# Fitting a nanobody to a Rid family hydrolase

The chemical problem at this site is how to cover nonpolar surface while satisfying the polar groups mixed into it. The target, a Rid family hydrolase from Mycobacteriales, presents a helix with both charged and aliphatic side chains, flanked by strands and loops.

Target sequence: MFSNARVVGDQFFLSGMHAGGPDGIVGGADPYRQAVEAFRRVRVLTEACGATVADIVVLRIYLTDIADKAAVGRARSEVFTGAAPCSTLVEVSGLVDPGLTVEIEAQGVAHGVRAAGQNIPF

Starting nanobody: QVQLQESGGGLVQAGGSLRLSCAASGSTSSIFVMGWYRQAPGKEREFVAAIFSDGTLRYADSVKGRFTISRDNAKNTVYLQMNSLKPEDTAVYYCAVLDKASGFRLYWGQGTQVTVSS

A model of the two together, with the target as the first chain:
Amino acid sequence: MFSNARVVGDQFFLSGMHAGGPDGIVGGADPYRQAVEAFRRVRVLTEACGATVADIVVLRIYLTDIADKAAVGRARSEVFTGAAPCSTLVEVSGLVDPGLTVEIEAQGVAHGVRAAGQNIPF
Amino acid sequence: QVQLQESGGGLVQAGGSLRLSCAASGSTSSIFVMGWYRQAPGKEREFVAAIFSDGTLRYADSVKGRFTISRDNAKNTVYLQMNSLKPEDTAVYYCAVLDKASGFRLYWGQGTQVTVSS
Repeated sequence: MFSNARVVGDQFFLSGMHAGGPDGIVGGADPYRQAVEAFRRVRVLTEACGATVADIVVLRIYLTDIADKAAVGRARSEVFTGAAPCSTLVEVSGLVDPGLTVEIEAQGVAHGVRAAGQNIPF
Repeated sequence: QVQLQESGGGLVQAGGSLRLSCAASGSTSSIFVMGWYRQAPGKEREFVAAIFSDGTLRYADSVKGRFTISRDNAKNTVYLQMNSLKPEDTAVYYCAVLDKASGFRLYWGQGTQVTVSS
């Protein structure tokens, strides 16, 4: 058993998000499309914590093939259009499902739970 | 695959209280966050409160101390107790749930109107 998101004081911590699900992998074998979905899940969890992606401080990105760095980096740049978080991107020997190419872990600092200006969380 | 039904909205004088309910039905076993958002006329939808499956509670600063979120797990129902209501709390209140099994899909209710008169 594990949490998908934890909030401790002002800090939030998200479990690694990927494109997998009961109906298969969103995006199939395409690392860009998998990353877009993984980042969508990061966004929805961040917003459930009362924060926005602008509040993310650290990303850790795990790839199964380092050649996918550019495609995943494109997806990242589409999410973080202002000041970007710290980011580590590394190759790993595998993820929980052999079809997954990317997993994204995030953490950050909520500046208090925002009532106004919080975007539609999804 | 998740359907949400809000209830409990209405008209109330400033300083009064309302309790909103949201019952989830359908494939509810992997819902891990239930919460409330609101949208006033001409404004963007904004976060109000959330309760996580581990019991963690989150509130928008504007409602902290006045609103209390709670859940009845046996009924898959989330509640929002709203006390010390102010005219600026006037909005359509939406229940939302985040479901892990559907790929973290967000499901929305149809909303319930809360109107706080001065």

All structures and outcomes here are computational predictions, not measurements, and real binding may differ. Numbering is sequential along each chain, not by an antibody scheme. Mutations are always in the binder, and each variant is compared with the template, the best design so far.

## 1. K100T, S102Y and L106Q

Together, the CDR3 mutations K100T, S102Y and L106Q leave the ranking about the same. Threonine adds a hydrogen bond to target N4, and tyrosine reaches target P22 where serine had no stable partner. Glutamine gives up leucine's contact with target F122 and only grazes target V44. Gains and losses may cancel, and the starting design remains the template.

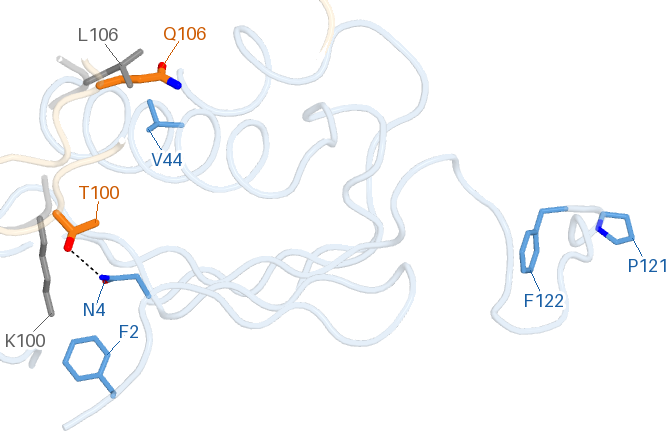
K100T and L106Q near target N4, V44 and F122, with old side chains gray, new ones orange and target residues blue. Throughout, dashed lines are the polar contacts of just the one model drawn; the text follows the consensus of the predictions, so the two can differ.

## 2. D54N

D54N, in CDR2, is predicted to bind better and is carried forward. Aspartate's salt bridge with target R6 gives way to a hydrogen bond with the backbone of target A5. A neutral amide costs less to pull out of water than a carboxylate, which may help in this particular template.

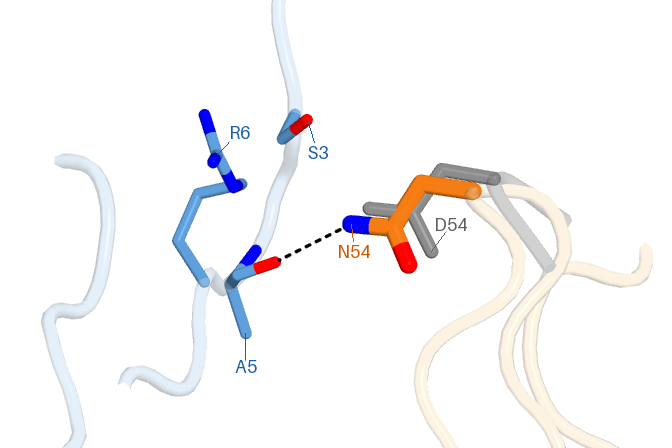
D54N beside target S3, A5 and R6.

## 3. K100R

K100R, in CDR3, ranks lower and is dropped. Lysine lies against target N4 and hydrogen bonds to it. Arginine keeps the charge on a broader head group, but the variant cannot be placed reliably on the target, so contacts cannot explain the loss.

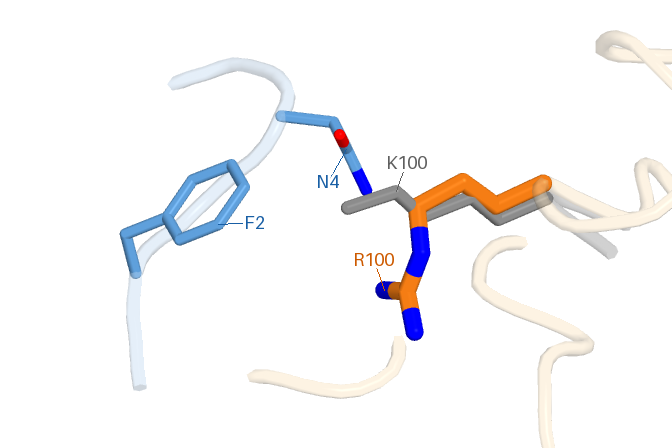
K100R with target F2 and N4.

## 4. K100Y

At the same position, K100Y is predicted to bind more weakly. Tyrosine only brushes target N4, and the hydrogen bond disappears. A rigid ring may be less able to reach that amide than the flexible lysine, which stays.

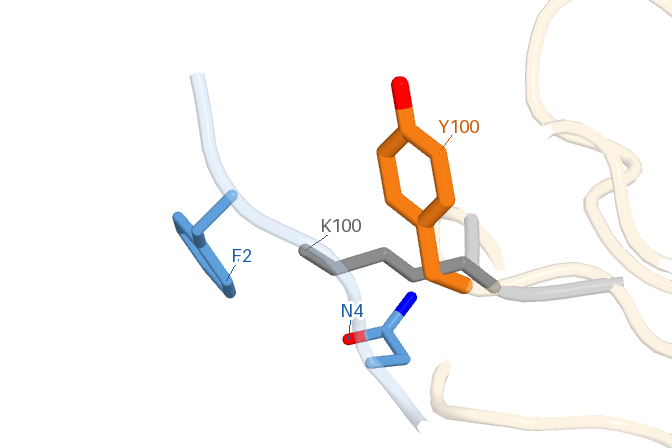
K100Y with target F2 and N4.

## 5. A50N and F104Y

Combining A50N in CDR2 with F104Y in CDR3 outperforms the template in silico by a wide margin, and both are kept. Position 50 trades contact with target F122 for a hydrogen bond to the backbone of target A48. Tyrosine retains phenylalanine's seat among target N4, M17, R41 and L45 and its backbone bond to target R40, while adding a hydrogen bond to N4.

The binder also shifts, and its R58 now bonds to the backbone of target A48. Adding polar partners while preserving the ring's packing plausibly helps, though this variant cannot divide the credit.

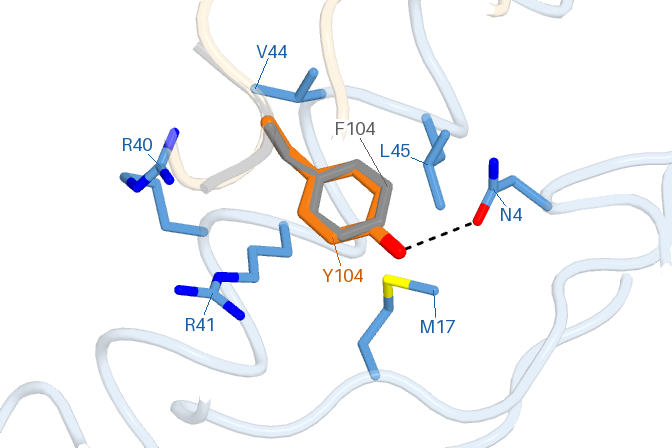
F104Y among target N4, M17, R40, R41, V44 and L45.

## 6. N50M and Y104A

N50M with Y104A is computed to be strongly unfavorable, so neither is kept. Methionine touches target A48 without the hydrogen bond. Alanine stays near target N4, M17 and L45, but loses the contact with target R41 and the bonds to target N4 and R40. The binder moves, bringing its framework Y37 onto the target helix and breaking the bonds from its N54 to target S3 and A5. Removing the ring probably leaves space unfilled, although either mutation could contribute.

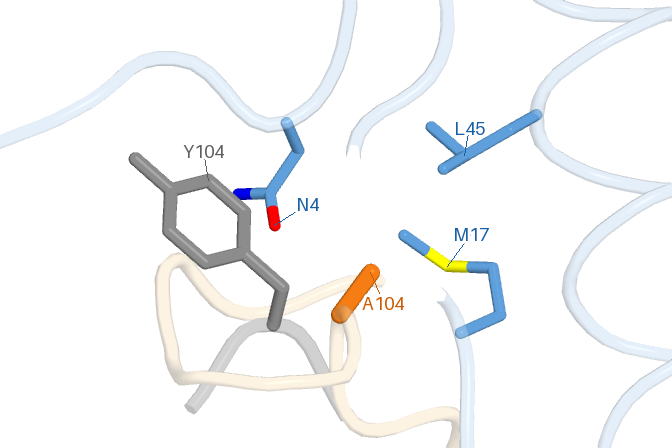
Y104A near target N4, M17 and L45, with the old binder laid onto the new pose.

## 7. V33L, N54G and L98A

With one mutation in each CDR, V33L, N54G and L98A rank far lower and are discarded. In the template, valine skims target A48, asparagine bonds to target S3 and A5, and leucine rests against target V44. The variant has no trustworthy bound arrangement, so the cause remains open.

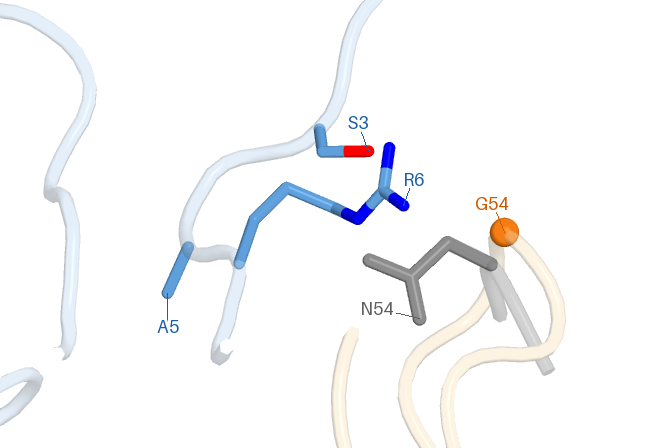
N54G beside target S3, A5 and R6.

## 8. R58K and G103P

R58K in CDR2 plus G103P in CDR3 is predicted to bind much worse, and the template stands. Lysine still touches target C49 but lacks arginine's hydrogen bonds to the backbone of target A48 and C49. Proline keeps the backbone bond to target R40 and adds contact with target P22 as the binder repositions. The lost bonds or proline's restricted backbone could be responsible.

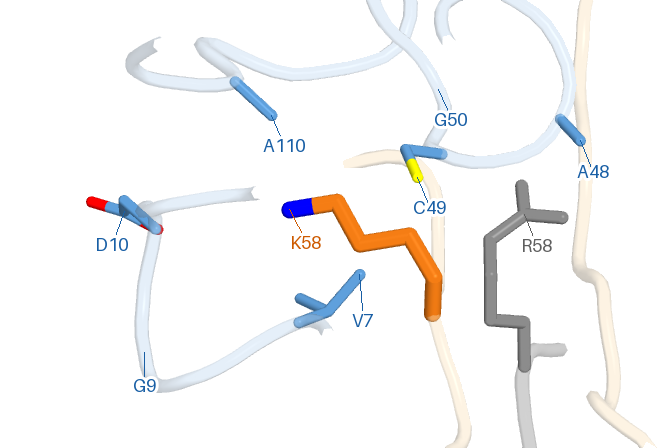
R58K near target V7, A48, C49 and G50.

## 9. F52W, G103E and Y104F

F52W in CDR2, with G103E and Y104F in CDR3, underperforms badly in silico and is set aside. Tryptophan adds target A5 to the existing contacts with target A48 and C49, and glutamate preserves glycine's backbone bond to target R40. Position 104 loses its bonds to target N4 and R40, and binder N54 loses its bond to target S3. The extra aromatic contact apparently cannot offset the other changes.

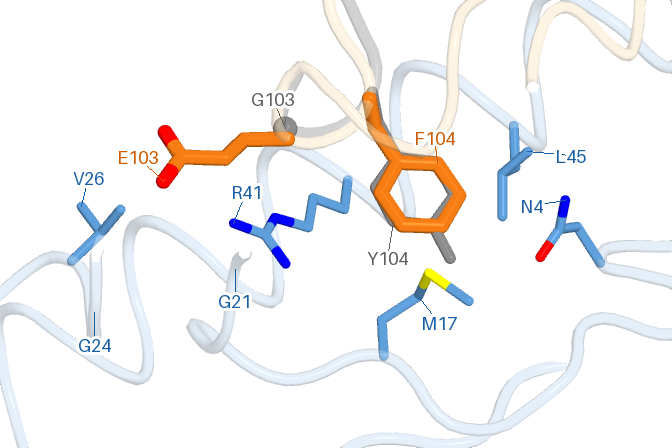
Y104F and G103E near target N4, M17, R41 and L45.

## 10. N54K and Y104W

The ranking is essentially unchanged by N54K with Y104W, and neither is adopted. Lysine exchanges the bonds to target S3 and A5 for glancing contacts. Tryptophan occupies tyrosine's site without the bond to target N4. In the shifted complex, binder F32, F52 and T56 gather around target F122, which may compensate.

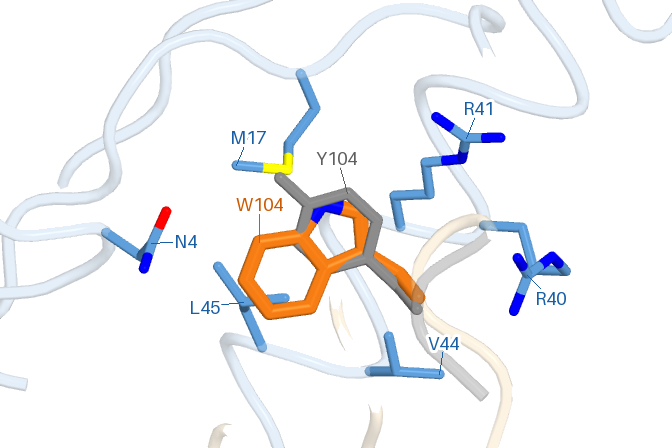
Y104W among target N4, M17, R40, R41, V44 and L45.

## 11. F32Y and N54D

Weaker binding is predicted for F32Y in CDR1 together with N54D, so both are dropped. Tyrosine keeps the ring against target N4 and L45 and adds a bond to the N4 backbone. Aspartate loses the bonds to target S3 and A5 without recovering its salt bridge. An unpartnered charge may be the cost, but the new hydroxyl cannot be ruled out.

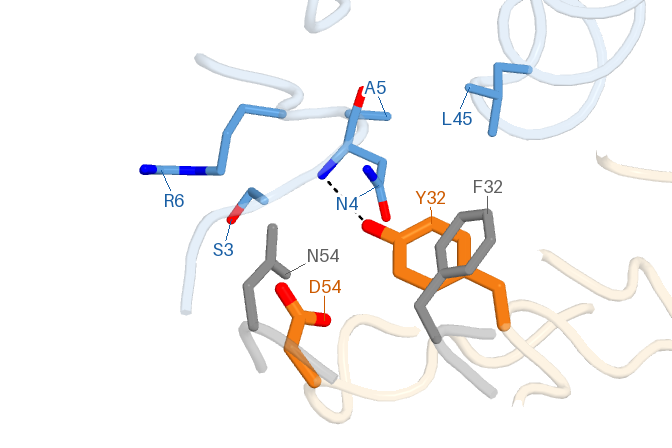
F32Y and N54D with target S3, N4, A5, R6 and L45.

## 12. F52I

On its own, F52I ranks far lower. Phenylalanine covers target A48 and C49 at the end of the helix, whereas isoleucine reaches only C49. Binder Y104 also loses its packing against target N4. A broad, flat ring seems to fit this surface better than a shorter, branched chain, and phenylalanine stays.

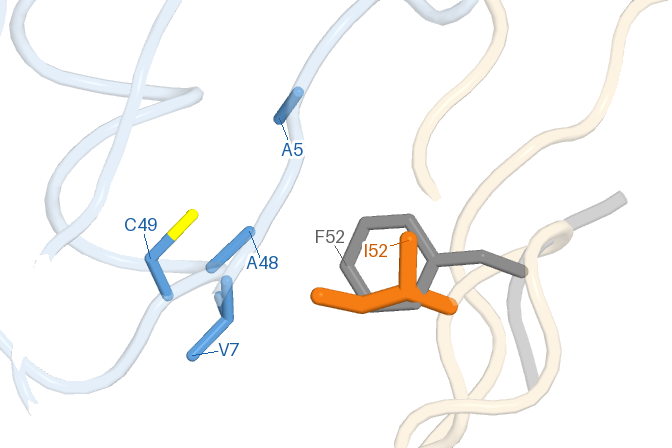
F52I against target A5, V7, A48 and C49.

## 13. F32L and A101W

F32L in CDR1 with A101W in CDR3 is computed to be roughly neutral, leaving the template as it is. Leucine holds target N4 but lets go of target L45, and binder Y104 loses packing against N4. Tryptophan settles onto target P22, which alanine hardly reached, perhaps balancing those losses.

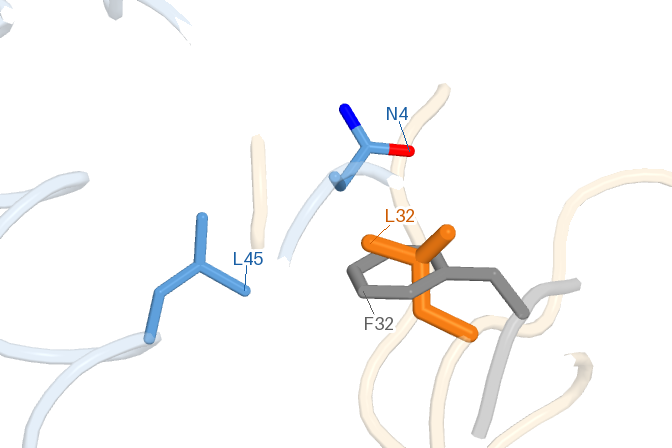
F32L beside target N4 and L45.

## 14. N54A

N54A alone ranks about level with the template and is not carried forward. Alanine loses the hydrogen bonds to target S3 and A5, retaining only a faint touch on S3. Those bonds therefore seem to add little, possibly because water serves the same groups nearly as well.

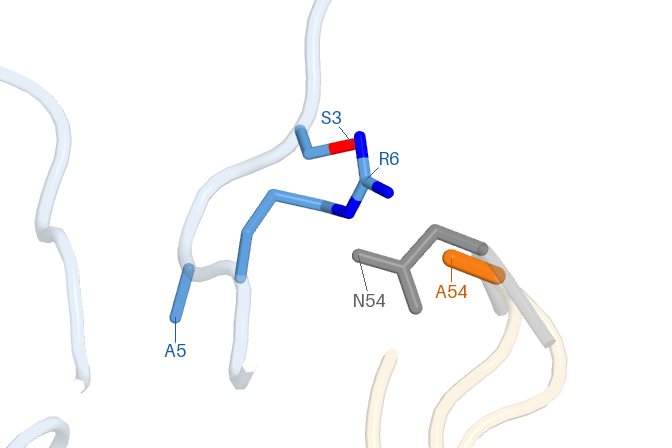
N54A beside target S3, A5 and R6.

## 15. R58L

R58L, in CDR2, is predicted to bind more tightly and becomes the template. Leucine gives up the bonds to the backbone of target A48 and C49 and nestles among target V7, C49, V113, R114 and A115. The binder shifts, bringing its V33 against target A48 and its framework F47 against target G50 and V113.

Burying this largely nonpolar patch appears to be worth more than arginine's hydrogen bonds. Lysine in variant 8 loses the same bonds without gaining leucine's strand contacts.

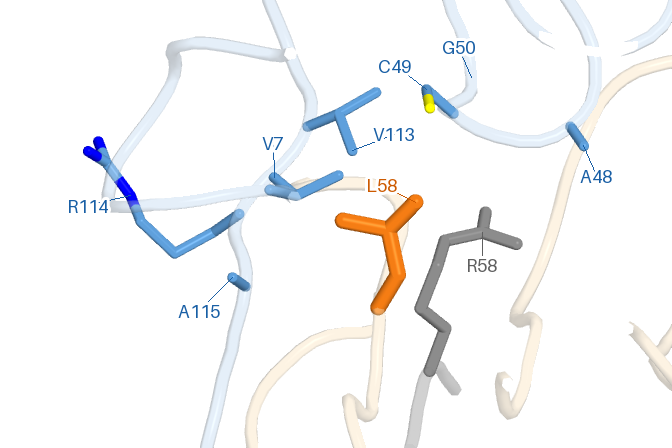
R58L among target V7, A48, C49, V113, R114 and A115.

## 16. F32Y, F52R and T56S

F32Y, joined by the CDR2 mutations F52R and T56S, is computed to be highly unfavorable and is discarded. Tyrosine leaves target L45 and scarcely meets target N4. Arginine abandons target A48 and C49 for a slight touch on target I120, and serine loses threonine's marginal contacts. The binder moves, and its S53 separates from target F122. Losing the ring at 52 is a reasonable suspect given F52I, but is not isolated here.

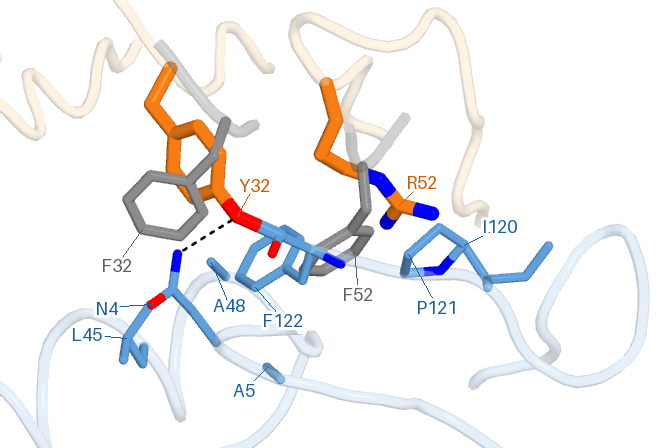
F32Y and F52R near target N4, L45, A48, I120 and F122.

## 17. Y104F

Reverting Y104F alone is predicted to bind worse, so tyrosine stays. The ring keeps its neighbors and the backbone still bonds to target R40, but the hydrogen bond to target N4 is gone. Farther away, binder S53 releases target F122 and binder N54 loses target S3, while binder G103 gains a backbone bond to target R41. This comparison isolates the hydroxyl, which may help both directly and by positioning the binder.

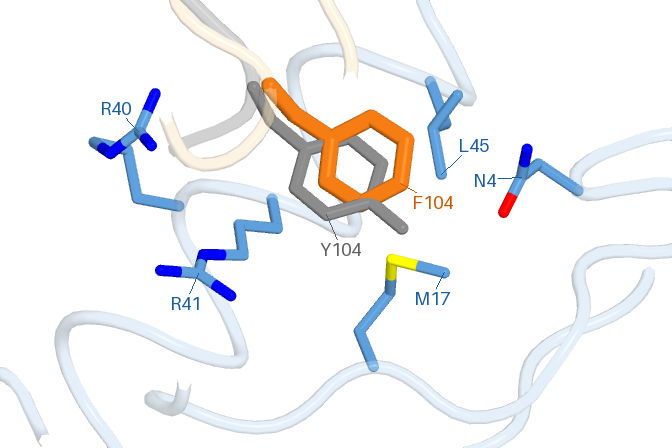
Y104F among target N4, M17, R40, R41 and L45.

## 18. N50A, N54D and L106Q

N50A, N54D and L106Q together rank higher, and all are carried forward. Alanine gives up the backbone bond to target A48. Aspartate replaces the bonds to target S3 and A5 with a salt bridge to target R6, and glutamine lightly meets target V44 where leucine had no lasting contact. Binder F52 exchanges target A48 for V7, and binder L57 gains target G117 and Q118.

Unlike in variant 11, aspartate finds a partner, so its value may depend on how the rest of CDR2 sits. No single mutation can be credited.

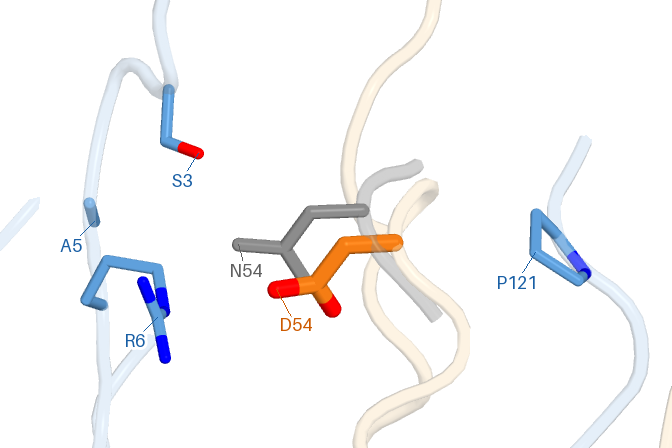
N54D with target S3, A5, R6 and P121.

## 19. D54P, L98R and Y104M

Far weaker binding is predicted for D54P, L98R and Y104M, and none is kept. They replace the aspartate paired with target R6, the CDR3 leucine lying on target V44 and L45, and the tyrosine bonded to target N4. A charge facing that aliphatic surface could be costly, but the variant's placement is too uncertain to tell.

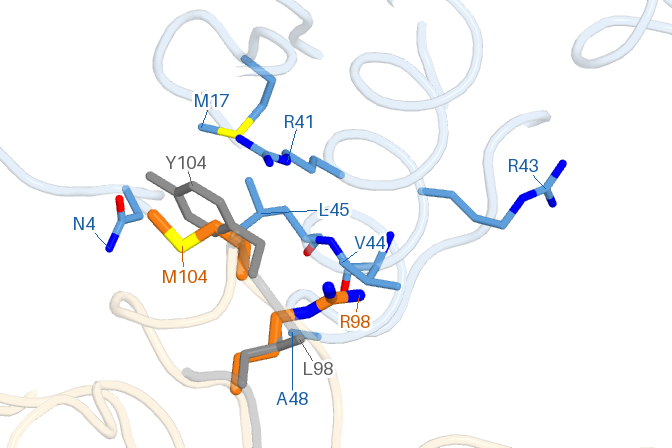
Y104M and L98R near target N4, M17, R41, V44 and L45, with the variant laid onto the earlier design's pose.

## What the predictions favor

The best design is variant 18: QVQLQESGGGLVQAGGSLRLSCAASGSTSSIFVMGWYRQAPGKEREFVAAIFSDGTLLYADSVKGRFTISRDNAKNTVYLQMNSLKPEDTAVYYCAVLDKASGYRQYWGQGTQVTVSS

It ranks far higher than the start and has a confidently predicted interface. Positions 50 and 54 are back to their original residues, leaving R58L, F104Y and L106Q as the net changes.

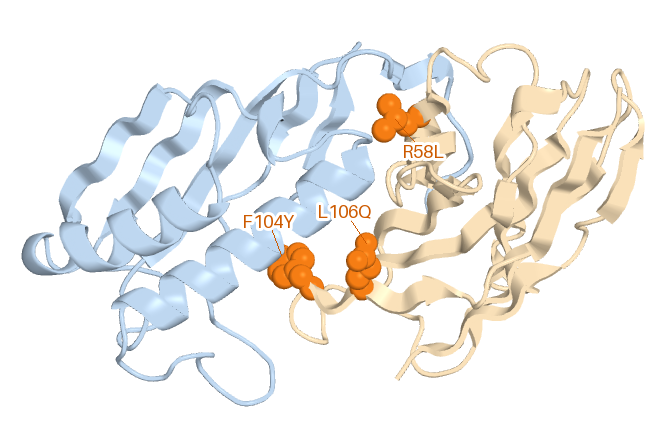
The final complex, with the target pale blue, the binder pale orange and side chains that differ from the start as orange spheres.

The predictions favor an aromatic ring at binder position 104, against target M17, R41 and L45, with tyrosine preferred over phenylalanine and able to bond to target N4. In CDR2 they favor phenylalanine at 52 and leucine at 58, covering the nonpolar surface around target V7 and C49. Single mutations support each of these choices, as well as lysine over arginine or tyrosine at 100.

Around that core, binder F32 and L98 lie against the target helix, and binder G103 bonds through its backbone to target R40 and R41. Binder S53, G55, L57, Y59 and D61 make backbone hydrogen bonds along the target's C-terminal stretch, from G112 to F122. Position 54 accepts asparagine, alanine or aspartate depending on context, and the contribution of glutamine at 106 is unresolved.

The predictions argue against giving up the rings at 52 and 104. They also warrant caution with alanine or arginine at 98 and with replacing glycine at 103, although that evidence comes only from combined mutations. At this site, an added hydrogen bond looks most useful when it leaves the nonpolar packing intact.